# Fitting a minibinder to a phospholipase A2 domain

How can a small protein grip a surface that mixes oily side chains, charged lysines and loop backbone? Covering nonpolar groups is generally favorable, but polar groups that lose their water need new partners. The surface here belongs to a phospholipase A2 domain-containing protein from Eubacteriales.

Target sequence: MAAAQKKAIAFPVYGNWCGPYYGSGTPIDLLDKGCKNHDVCYENKGRHKCSCDKTFLSYINTNYNKMTGVKQKAMAKVIKAWLQIKTSNVTKKGGNFSCKK

The binder has 83 residues, with two helices joined by a loop.

Starting sequence: SELKEELKKMLKSLQEMKDALKDLISIYKKDKGGVGFDDDDDDDDDDDDDDLDDEMAAFMRFAKQQKKKYQKQRRRLKKLLKQ

Predicted starting complex, target first:
């Protein structure tokens, strides 16, 4: 049974698109759809592009109150905070906290 | 003063990240075993490898690493505000 081990790095995957890898398939909900659009944005514009991160942050802020699942909402908060940190100008020194302009 | 505002926003975002991770960990603990009645399957046994525990352990490790990383960054930012 080959499915005993997941290939995802220790990061839990939410839905089909939220995770460390480019996803596939139909998004399962509003958060997952945002994750898909973000993955596509990175593919098109470059990994860690600030415009992609800012767009996703805005998407979450606009759609949060339409999200119904408890895990969905909690994961959305984690992603929102992560995007706020990545798009902040004060973390340039940290490298991987700062998005690319 | 613009830099001060950016530092304050960053400190707030780090606090929100910490709170959001805490909430998510609590949800995962409830599903895993606190009460023992996840009504669903979540995991398909036919995969039989539900590594649900492995995935939860990986998430918990990730969440702990992020908390440590953000607490370290928070201490750095506080030092900058003191200067």
């Amino acid at each position: 049974m080959a499915a005993a081990q997941k290939k995802a790095i220790a990061f839990p995957v939410y839905g089909n698109w939220c995770g460390p890898y480019y996803g596939s398939g139909t998004p399962i909900d509003l958060l997952d759809k945002g994750c898909k659009n973000h993955d596509v944005c990175y593919e098109n514009k470059g990994r860690h592009k600030c415009s992609c991160d800012k767009t996703f942050l805005s998407y979450i802020n606009t759609n949060y109150n339409k999200m119904t699942g408890v895990k969905q909402k909690a994961m959305a908060k984690v992603i929102k905070a992560w995007l706020q940190i990545k798009t902040s100008n004060v973390t340039k020194k940290g490298g991987n906290f700062s998005c690319k302009k | 003063s613009e830099l001060k505002e950016e530092l304050k926003k960053m400190l707030k975002s780090l606090q929100e990240m910490k709170d959001a991770l805490k909430d998510l960990i609590s949800i995962y603990k409830k599903d895993k075993g606190g009460v023992g009645f996840d009504d669903d399957d979540d995991d398909d046994d036919d995969d039989d490898d539900d590594d649900l525990d492995d995935e939860m352990a990986a998430f918990m490790r990730f969440a702990k690493q992020q908390k440590k990383k953000y607490q370290k960054q928070r201490r750095r930012l506080k030092k900058l505000l003191k200067q």

All structures and binding outcomes here are computed, and none is measured. Each mutant is compared with the parent sequence, meaning the best design so far. Substitutions are always in the binder, and target residues are labelled as such.

## p.Leu21Val and p.Asp48Gln

Problem: What follows from shortening a leucine in helix 1 and neutralizing a loop aspartate?

Solution: Predicted binding is essentially unchanged, and the parent stays. The starting design cannot be placed reliably on the target. In the mutant, Val21 only grazes target Val78, and Gln48 finds no lasting partner.

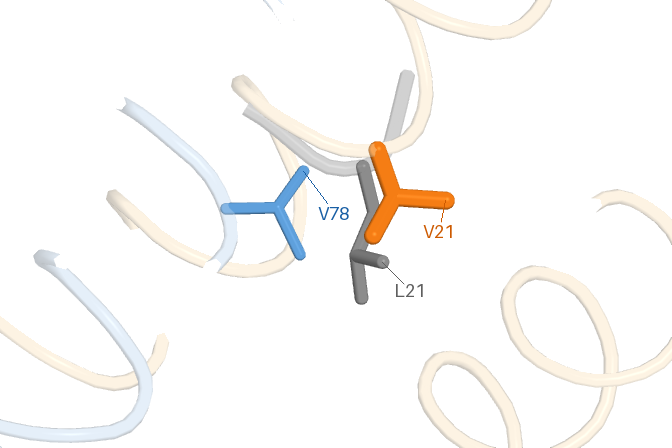
p.Leu21Val beside target Val78, with the old side chain gray, the new one orange and target residues blue. In every panel, a dashed line is a polar contact in that particular model; the text follows the consensus of the predictions, so the two can differ.

## p.Leu24Asp, p.Asp49Ile and p.Arg61His

Problem: Does it help to put an acid in helix 1, isoleucine in the loop and histidine in helix 2?

Solution: Predicted affinity falls, so the mutant is dropped. Neither design docks convincingly, leaving no contacts to explain the decline.

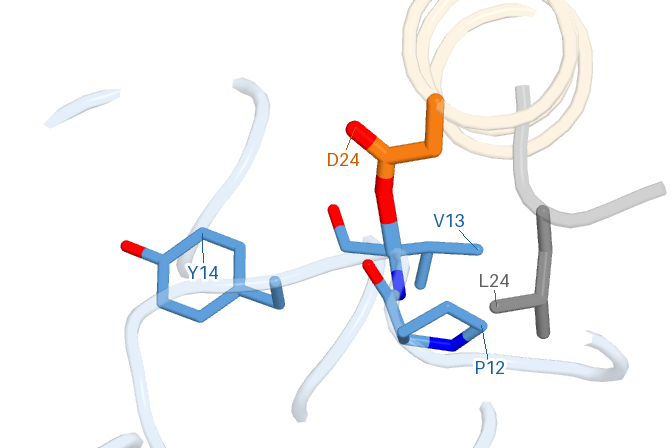
p.Leu24Asp near target Pro12, Val13 and Tyr14, with the old binder overlaid on the new pose.

## p.Glu16Asn, p.Met17Ser, p.Phe62Ile and p.Tyr70Met

Problem: What if helix 1 takes two small polar residues while helix 2 gives up two rings?

Solution: The mutant is predicted to bind more weakly and is set aside. Its placement remains uncertain, so blaming lost nonpolar bulk is only a guess.

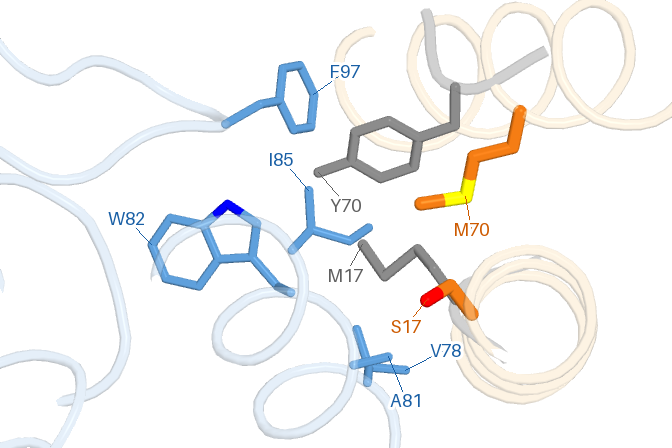
p.Met17Ser and p.Tyr70Met with target Val78, Ala81, Trp82, Ile85 and Phe97.

## p.Glu6Trp and p.Ala58Gly

Problem: How does a tryptophan early in helix 1 fare alongside a glycine in helix 2?

Solution: The pair is predicted to be harmful and is not kept. Glycine often destabilizes helices, but there is still no dependable interface to interpret.

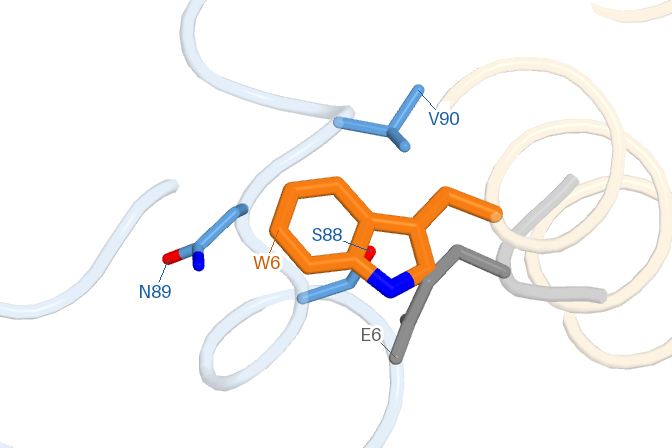
p.Glu6Trp near target Ser88, Asn89 and Val90.

## p.Met17Tyr, p.Phe62Trp and p.Gln73Glu

Problem: Suppose helix 1 gains a ring, and helix 2 a larger ring and an acid. What happens?

Solution: Predicted affinity rises, and this becomes the parent sequence. A defined interface now appears. Tyr17 lies against Val78, Ala81, Trp82 and Ile85 on a target helix. Trp62 hydrogen-bonds to the backbone of target Ala10 and touches target Ala10, Phe11, Pro12 and Val78, while Glu73 meets target Phe97. The broad rings plausibly anchor both helices on nonpolar patches, though no substitution is tested alone.

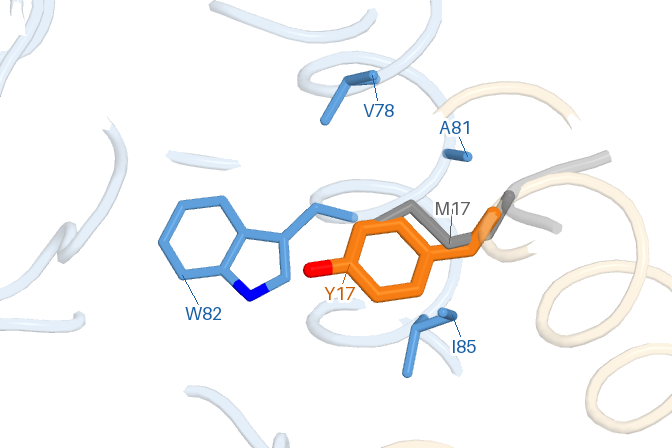
p.Met17Tyr among target Val78, Ala81, Trp82 and Ile85.

## p.Glu55Gln, p.Trp62Ile and p.Tyr70Ile

Problem: What if helix 2 loses a charge and trades two aromatics for isoleucines?

Solution: The set is predicted to be harmless but no better, so the parent stands. Ile62 lacks tryptophan's hydrogen bond and merely brushes the target, Gln55 loses a faint contact, and binder Tyr28 leaves target Met75. New contacts may compensate: Ile70 meets target Ile9, binder Leu21 reaches target Pro12, and binder Glu73 reaches target Lys92.

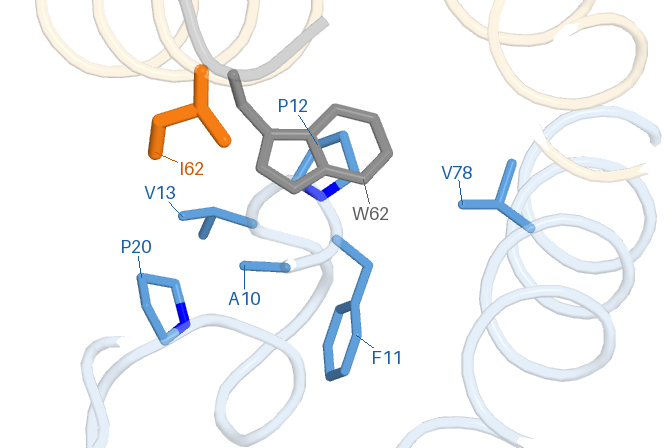
p.Trp62Ile with target Ala10, Phe11, Pro12, Val13, Pro20 and Val78.

## p.Leu3Tyr and p.Leu24Tyr

Problem: How does helix 1 respond when two leucines become tyrosines?

Solution: Predicted binding is greatly improved, and both are carried forward. Leu24 touched target Ala74, Met75 and Val78. Tyr24 keeps the first two, adds target Val13, Tyr14 and Lys71, and hydrogen-bonds to that valine's backbone. A ring tipped with a hydroxyl seems suited to bridging the target's helix and loop.

Tyr3 also reaches target Val90, where leucine had no steady partner, so the credit cannot be divided. Elsewhere, binder Phe59 and Trp62 gain target Val13, while binder Tyr28 loses target Lys71 and Met75.

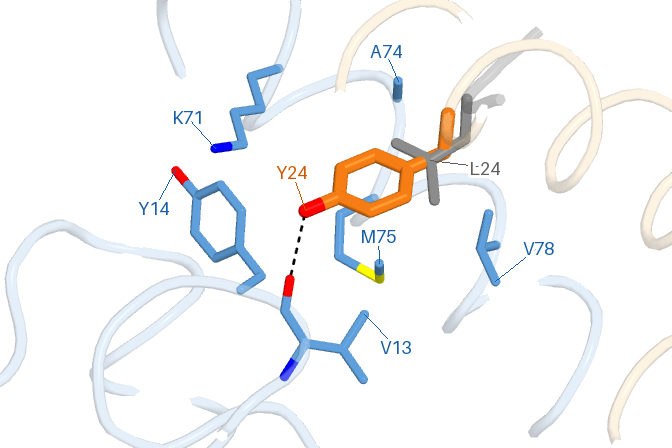
p.Leu24Tyr with target Val13, Tyr14, Lys71, Ala74, Met75 and Val78.

## p.Ser13Pro, p.Leu14Tyr, p.Tyr17Asn and p.Arg76Glu

Problem: What comes of three neighboring substitutions in helix 1 and a charge reversal in helix 2?

Solution: Predicted affinity falls sharply, and the parent is retained. Asn17 hydrogen-bonds to the backbone of target Val78, but of tyrosine's packing partners it keeps only target Ala81. Pro13 moves from target Ile85 to Gln84, Tyr14 loses target Phe97, and position 76 stays marginal. Both the missing ring at 17 and proline's strain on the helix are plausible causes.

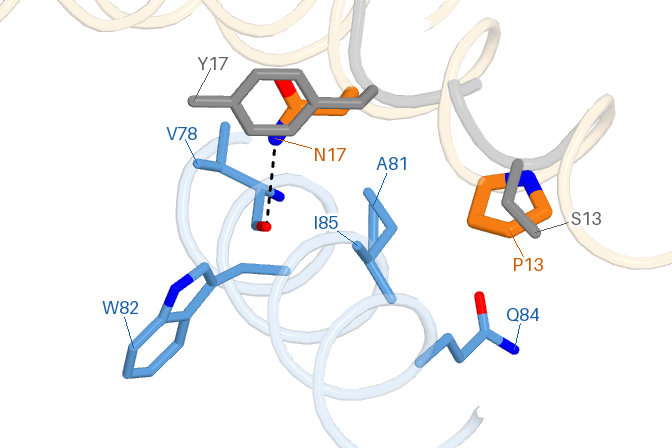
p.Tyr17Asn and p.Ser13Pro with target Val78, Ala81, Trp82, Gln84 and Ile85.

## p.Met10Lys, p.Ser13Tyr, p.Asp23Glu and p.Ala58Asn

Problem: Helix 1 receives a base, a ring and a longer acid, and helix 2 an amide. Which way does the prediction move?

Solution: This mutant is predicted to bind more tightly and becomes the parent sequence. Met10 touched target Ile85, Ser88 and Val90, whereas Lys10 keeps the serine and hydrogen-bonds to target Asn89. Glu23 forms a salt bridge with target Lys77 that the shorter aspartate did not make. Tyr13 exchanges target Ile85 for Gln84, and Asn58, like alanine, touches target Phe11. Better pairing of polar groups around the nonpolar center may explain the joint gain.

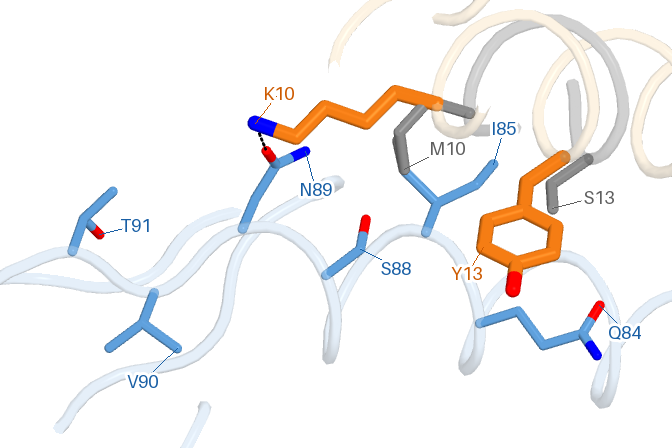
p.Met10Lys and p.Ser13Tyr with target Gln84, Ile85, Ser88, Asn89 and Val90.

## p.Asp31Glu, p.Phe37Tyr and p.Lys82Asn

Problem: What about lengthening another helix 1 acid, adding a loop hydroxyl and removing a charge near the C-terminus?

Solution: Predicted binding is about the same, and none is adopted. Glu31 adds packing against target Lys71, but aspartate already made that salt bridge. Positions 37 and 82 have no steady target partner in either design.

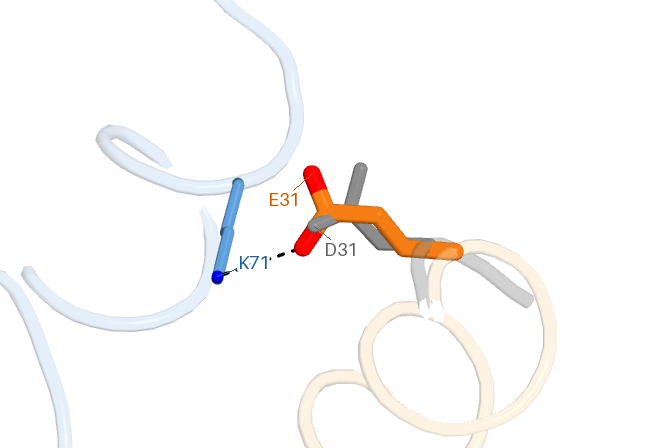
p.Asp31Glu beside target Lys71.

## p.Tyr17Ile, p.Tyr24Phe and p.Ile27Gln

Problem: What if two helix 1 tyrosines turn fully nonpolar while an isoleucine turns polar?

Solution: Predicted binding is severely reduced, and the mutant, which no longer docks reliably, is discarded. Ile17 lacks the broad ring, Phe24 lacks a hydroxyl for the backbone of target Val13, and Gln27 puts an amide where isoleucine met target Val70 and Lys71. Any of these could contribute.

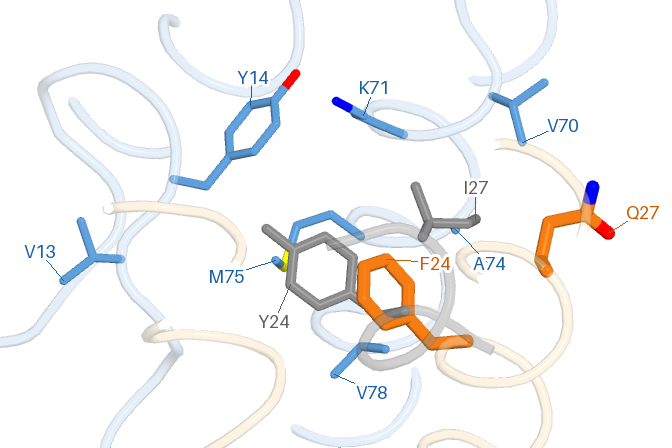
p.Tyr24Phe and p.Ile27Gln with target Val13, Tyr14, Val70, Lys71, Ala74 and Met75.

## p.Glu16Asp, p.Glu23Leu, p.Gln66Met and p.Lys69Tyr

Problem: How do a shorter acid and three more hydrophobic side chains across the helices fare?

Solution: Together they are predicted to be harmful, so the parent stays. Leu23 touches target Ala74 but forfeits the salt bridge. Met66 reaches target Ile9, Tyr69 keeps target Phe97 but loses Asn96, and position 16 remains peripheral. The binder shifts, gaining some packing while its Leu14 and Tyr17 leave target Phe97. The new nonpolar contacts apparently do not repay the losses.

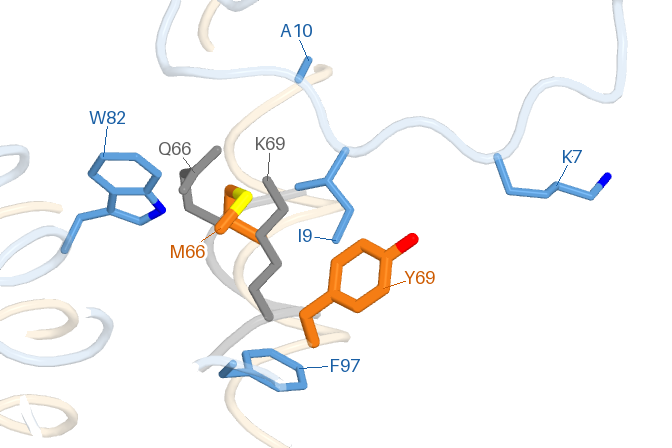
p.Lys69Tyr and p.Gln66Met with target Lys7, Ile9, Ala10, Trp82 and Phe97, the old binder overlaid on the new pose.

## p.Glu16Asn and p.Lys72Ala

Problem: Does removing one charge from each helix matter?

Solution: Predicted affinity hardly moves, and the parent is kept. Glu16 only skimmed target Ala81 and Gln84, and Asn16 still skims the former. Position 72 holds no stable contact, so there is probably little to lose.

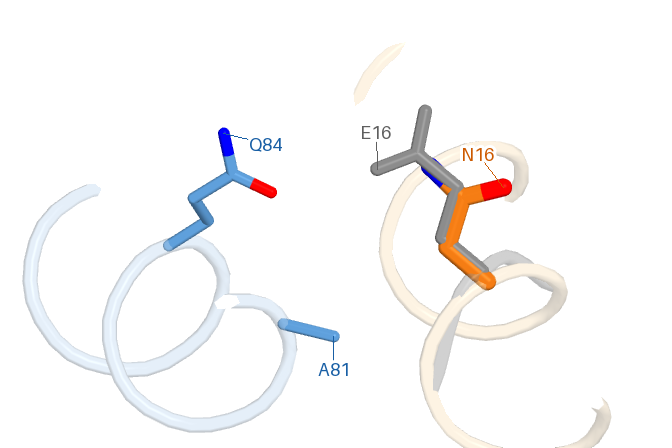
p.Glu16Asn near target Ala81 and Gln84.

## p.Tyr17Arg, p.Glu23Tyr and p.Tyr24Leu

Problem: What happens when helix 1 gains one tyrosine and trades two others for arginine and leucine?

Solution: The mutant is predicted to bind far more weakly and is dropped. With no trustworthy placement, we must reason from the parent. Arg17 would bring charge to a nonpolar patch, Tyr23 cannot form the salt bridge, and Leu24 lacks a hydrogen-bonding tip.

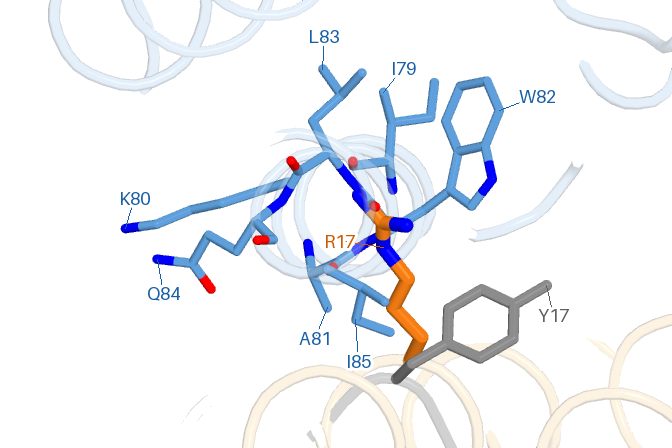
p.Tyr17Arg near target Ala81, Trp82, Gln84 and Ile85, with the mutant overlaid on the parent's pose.

## p.Leu52Tyr and p.Gln71Lys

Problem: What do a loop tyrosine and a helix 2 lysine do?

Solution: They leave predicted binding roughly unchanged and are not retained. Neither position engages the target consistently, before or after, which likely explains the indifference.

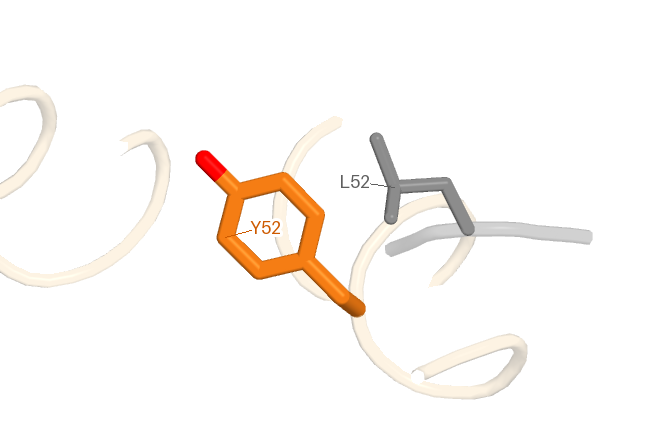
p.Leu52Tyr, with the old binder overlaid on the new pose and no target residue near enough to draw.

## p.Leu14Met, p.Ile27Phe and p.Tyr70Phe

Problem: How about two hydrophobic exchanges in helix 1 and one less hydroxyl in helix 2?

Solution: Predicted affinity falls steeply, and the parent remains. Met14 keeps target Ile85 but loses Phe97, which binder Phe70 now contacts more fully. Phe27 retains isoleucine's partners, target Val70 and Lys71. Yet the unaltered binder Tyr24 loses its hydrogen bond to target Val13. Perhaps the bulkier residue one turn away displaces it, though this mutant cannot isolate the cause.

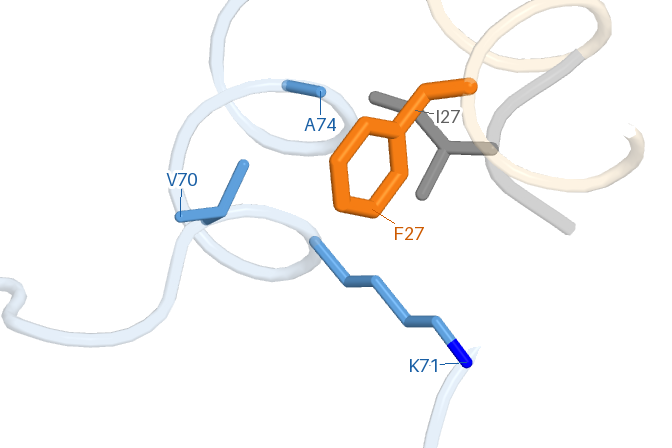
p.Ile27Phe with target Val70, Lys71 and Ala74.

## p.Asp31Glu and p.Asp54Glu

Problem: Does lengthening one acid in each helix make a difference?

Solution: The pair is predicted to be neutral and is left behind. Glu31 again preserves the salt bridge to target Lys71 and adds packing, suggesting that either length serves. Neither acid at 54 has a regular target partner.

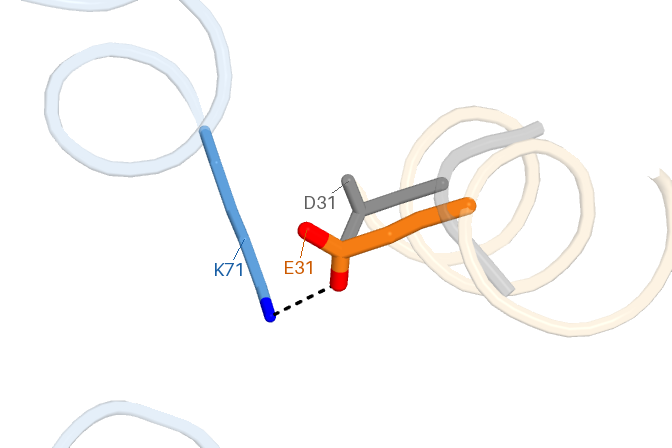
p.Asp31Glu next to target Lys71.

## p.Ala20Ser and p.Tyr24Lys

Problem: What if adjacent turns of helix 1 take serine and lysine?

Solution: Predicted binding is strongly reduced, so neither is kept, and the binder's placement becomes uncertain. Ala20 nestled against target Lys77 and Val78, where a hydroxyl may be costly to bury. Lys24 removes the bridging ring and could repel target Lys71.

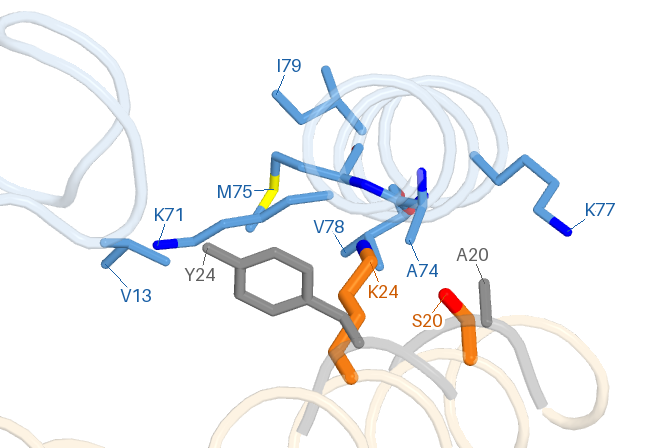
p.Tyr24Lys and p.Ala20Ser with target Val13, Lys71, Ala74, Met75, Lys77 and Val78, the mutant overlaid on the parent's pose.

## p.Leu7Ile, p.Asp54Glu and p.Lys69Ala

Problem: What results from a leucine isomer in helix 1, with a longer acid and a trimmed lysine in helix 2?

Solution: Predicted affinity stays about level, and the parent stands. Ala69 loses target Asn96 but keeps Phe97, so lysine's length seems dispensable. Positions 7 and 54 still make no lasting contact.

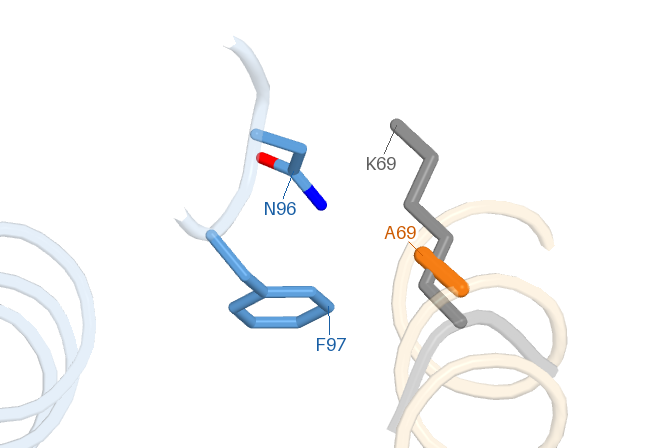
p.Lys69Ala with target Asn96 and Phe97.

## What does this target want from a binder?

The best design carries p.Leu3Tyr, p.Met10Lys, p.Ser13Tyr, p.Met17Tyr, p.Asp23Glu, p.Leu24Tyr, p.Ala58Asn, p.Phe62Trp and p.Gln73Glu. It is predicted to bind far more tightly than the start, with a confidently modelled interface.

Final sequence: SEYKEELKKKLKYLQEYKDALKEYISIYKKDKGGVGFDDDDDDDDDDDDDDLDDEMANFMRWAKQQKKKYQKERRRLKKLLKQ

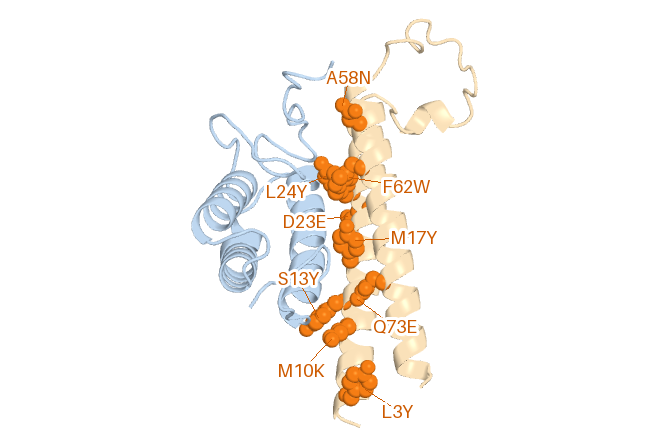
The final complex, with the target pale blue, the binder pale orange and side chains that differ from the start as orange spheres.

The predictions favor two tyrosines on binder helix 1: Tyr17 over the nonpolar patch around target Trp82, and Tyr24 reaching from the target helix to its Val13 backbone. Leu14, small Ala20 and Ile27 complete that binder face. Around it, they favor matched polar groups: Lys10 for target Asn89, Glu23 for target Lys77, and either acid at 31 for target Lys71.

On helix 2, Trp62 covers target Phe11, Val13 and Pro20, although one mutant tolerates isoleucine there. Positions 69 and 73 rest against target Phe97, and alanine appears sufficient at 69.

The predictions disfavor mutants that replace either central tyrosine, lose the Glu23 salt bridge or disturb the Tyr24 hydrogen bond, and they show little response to substitutions away from the interface. Since every mutant combines substitutions, each preference for a single position remains an inference.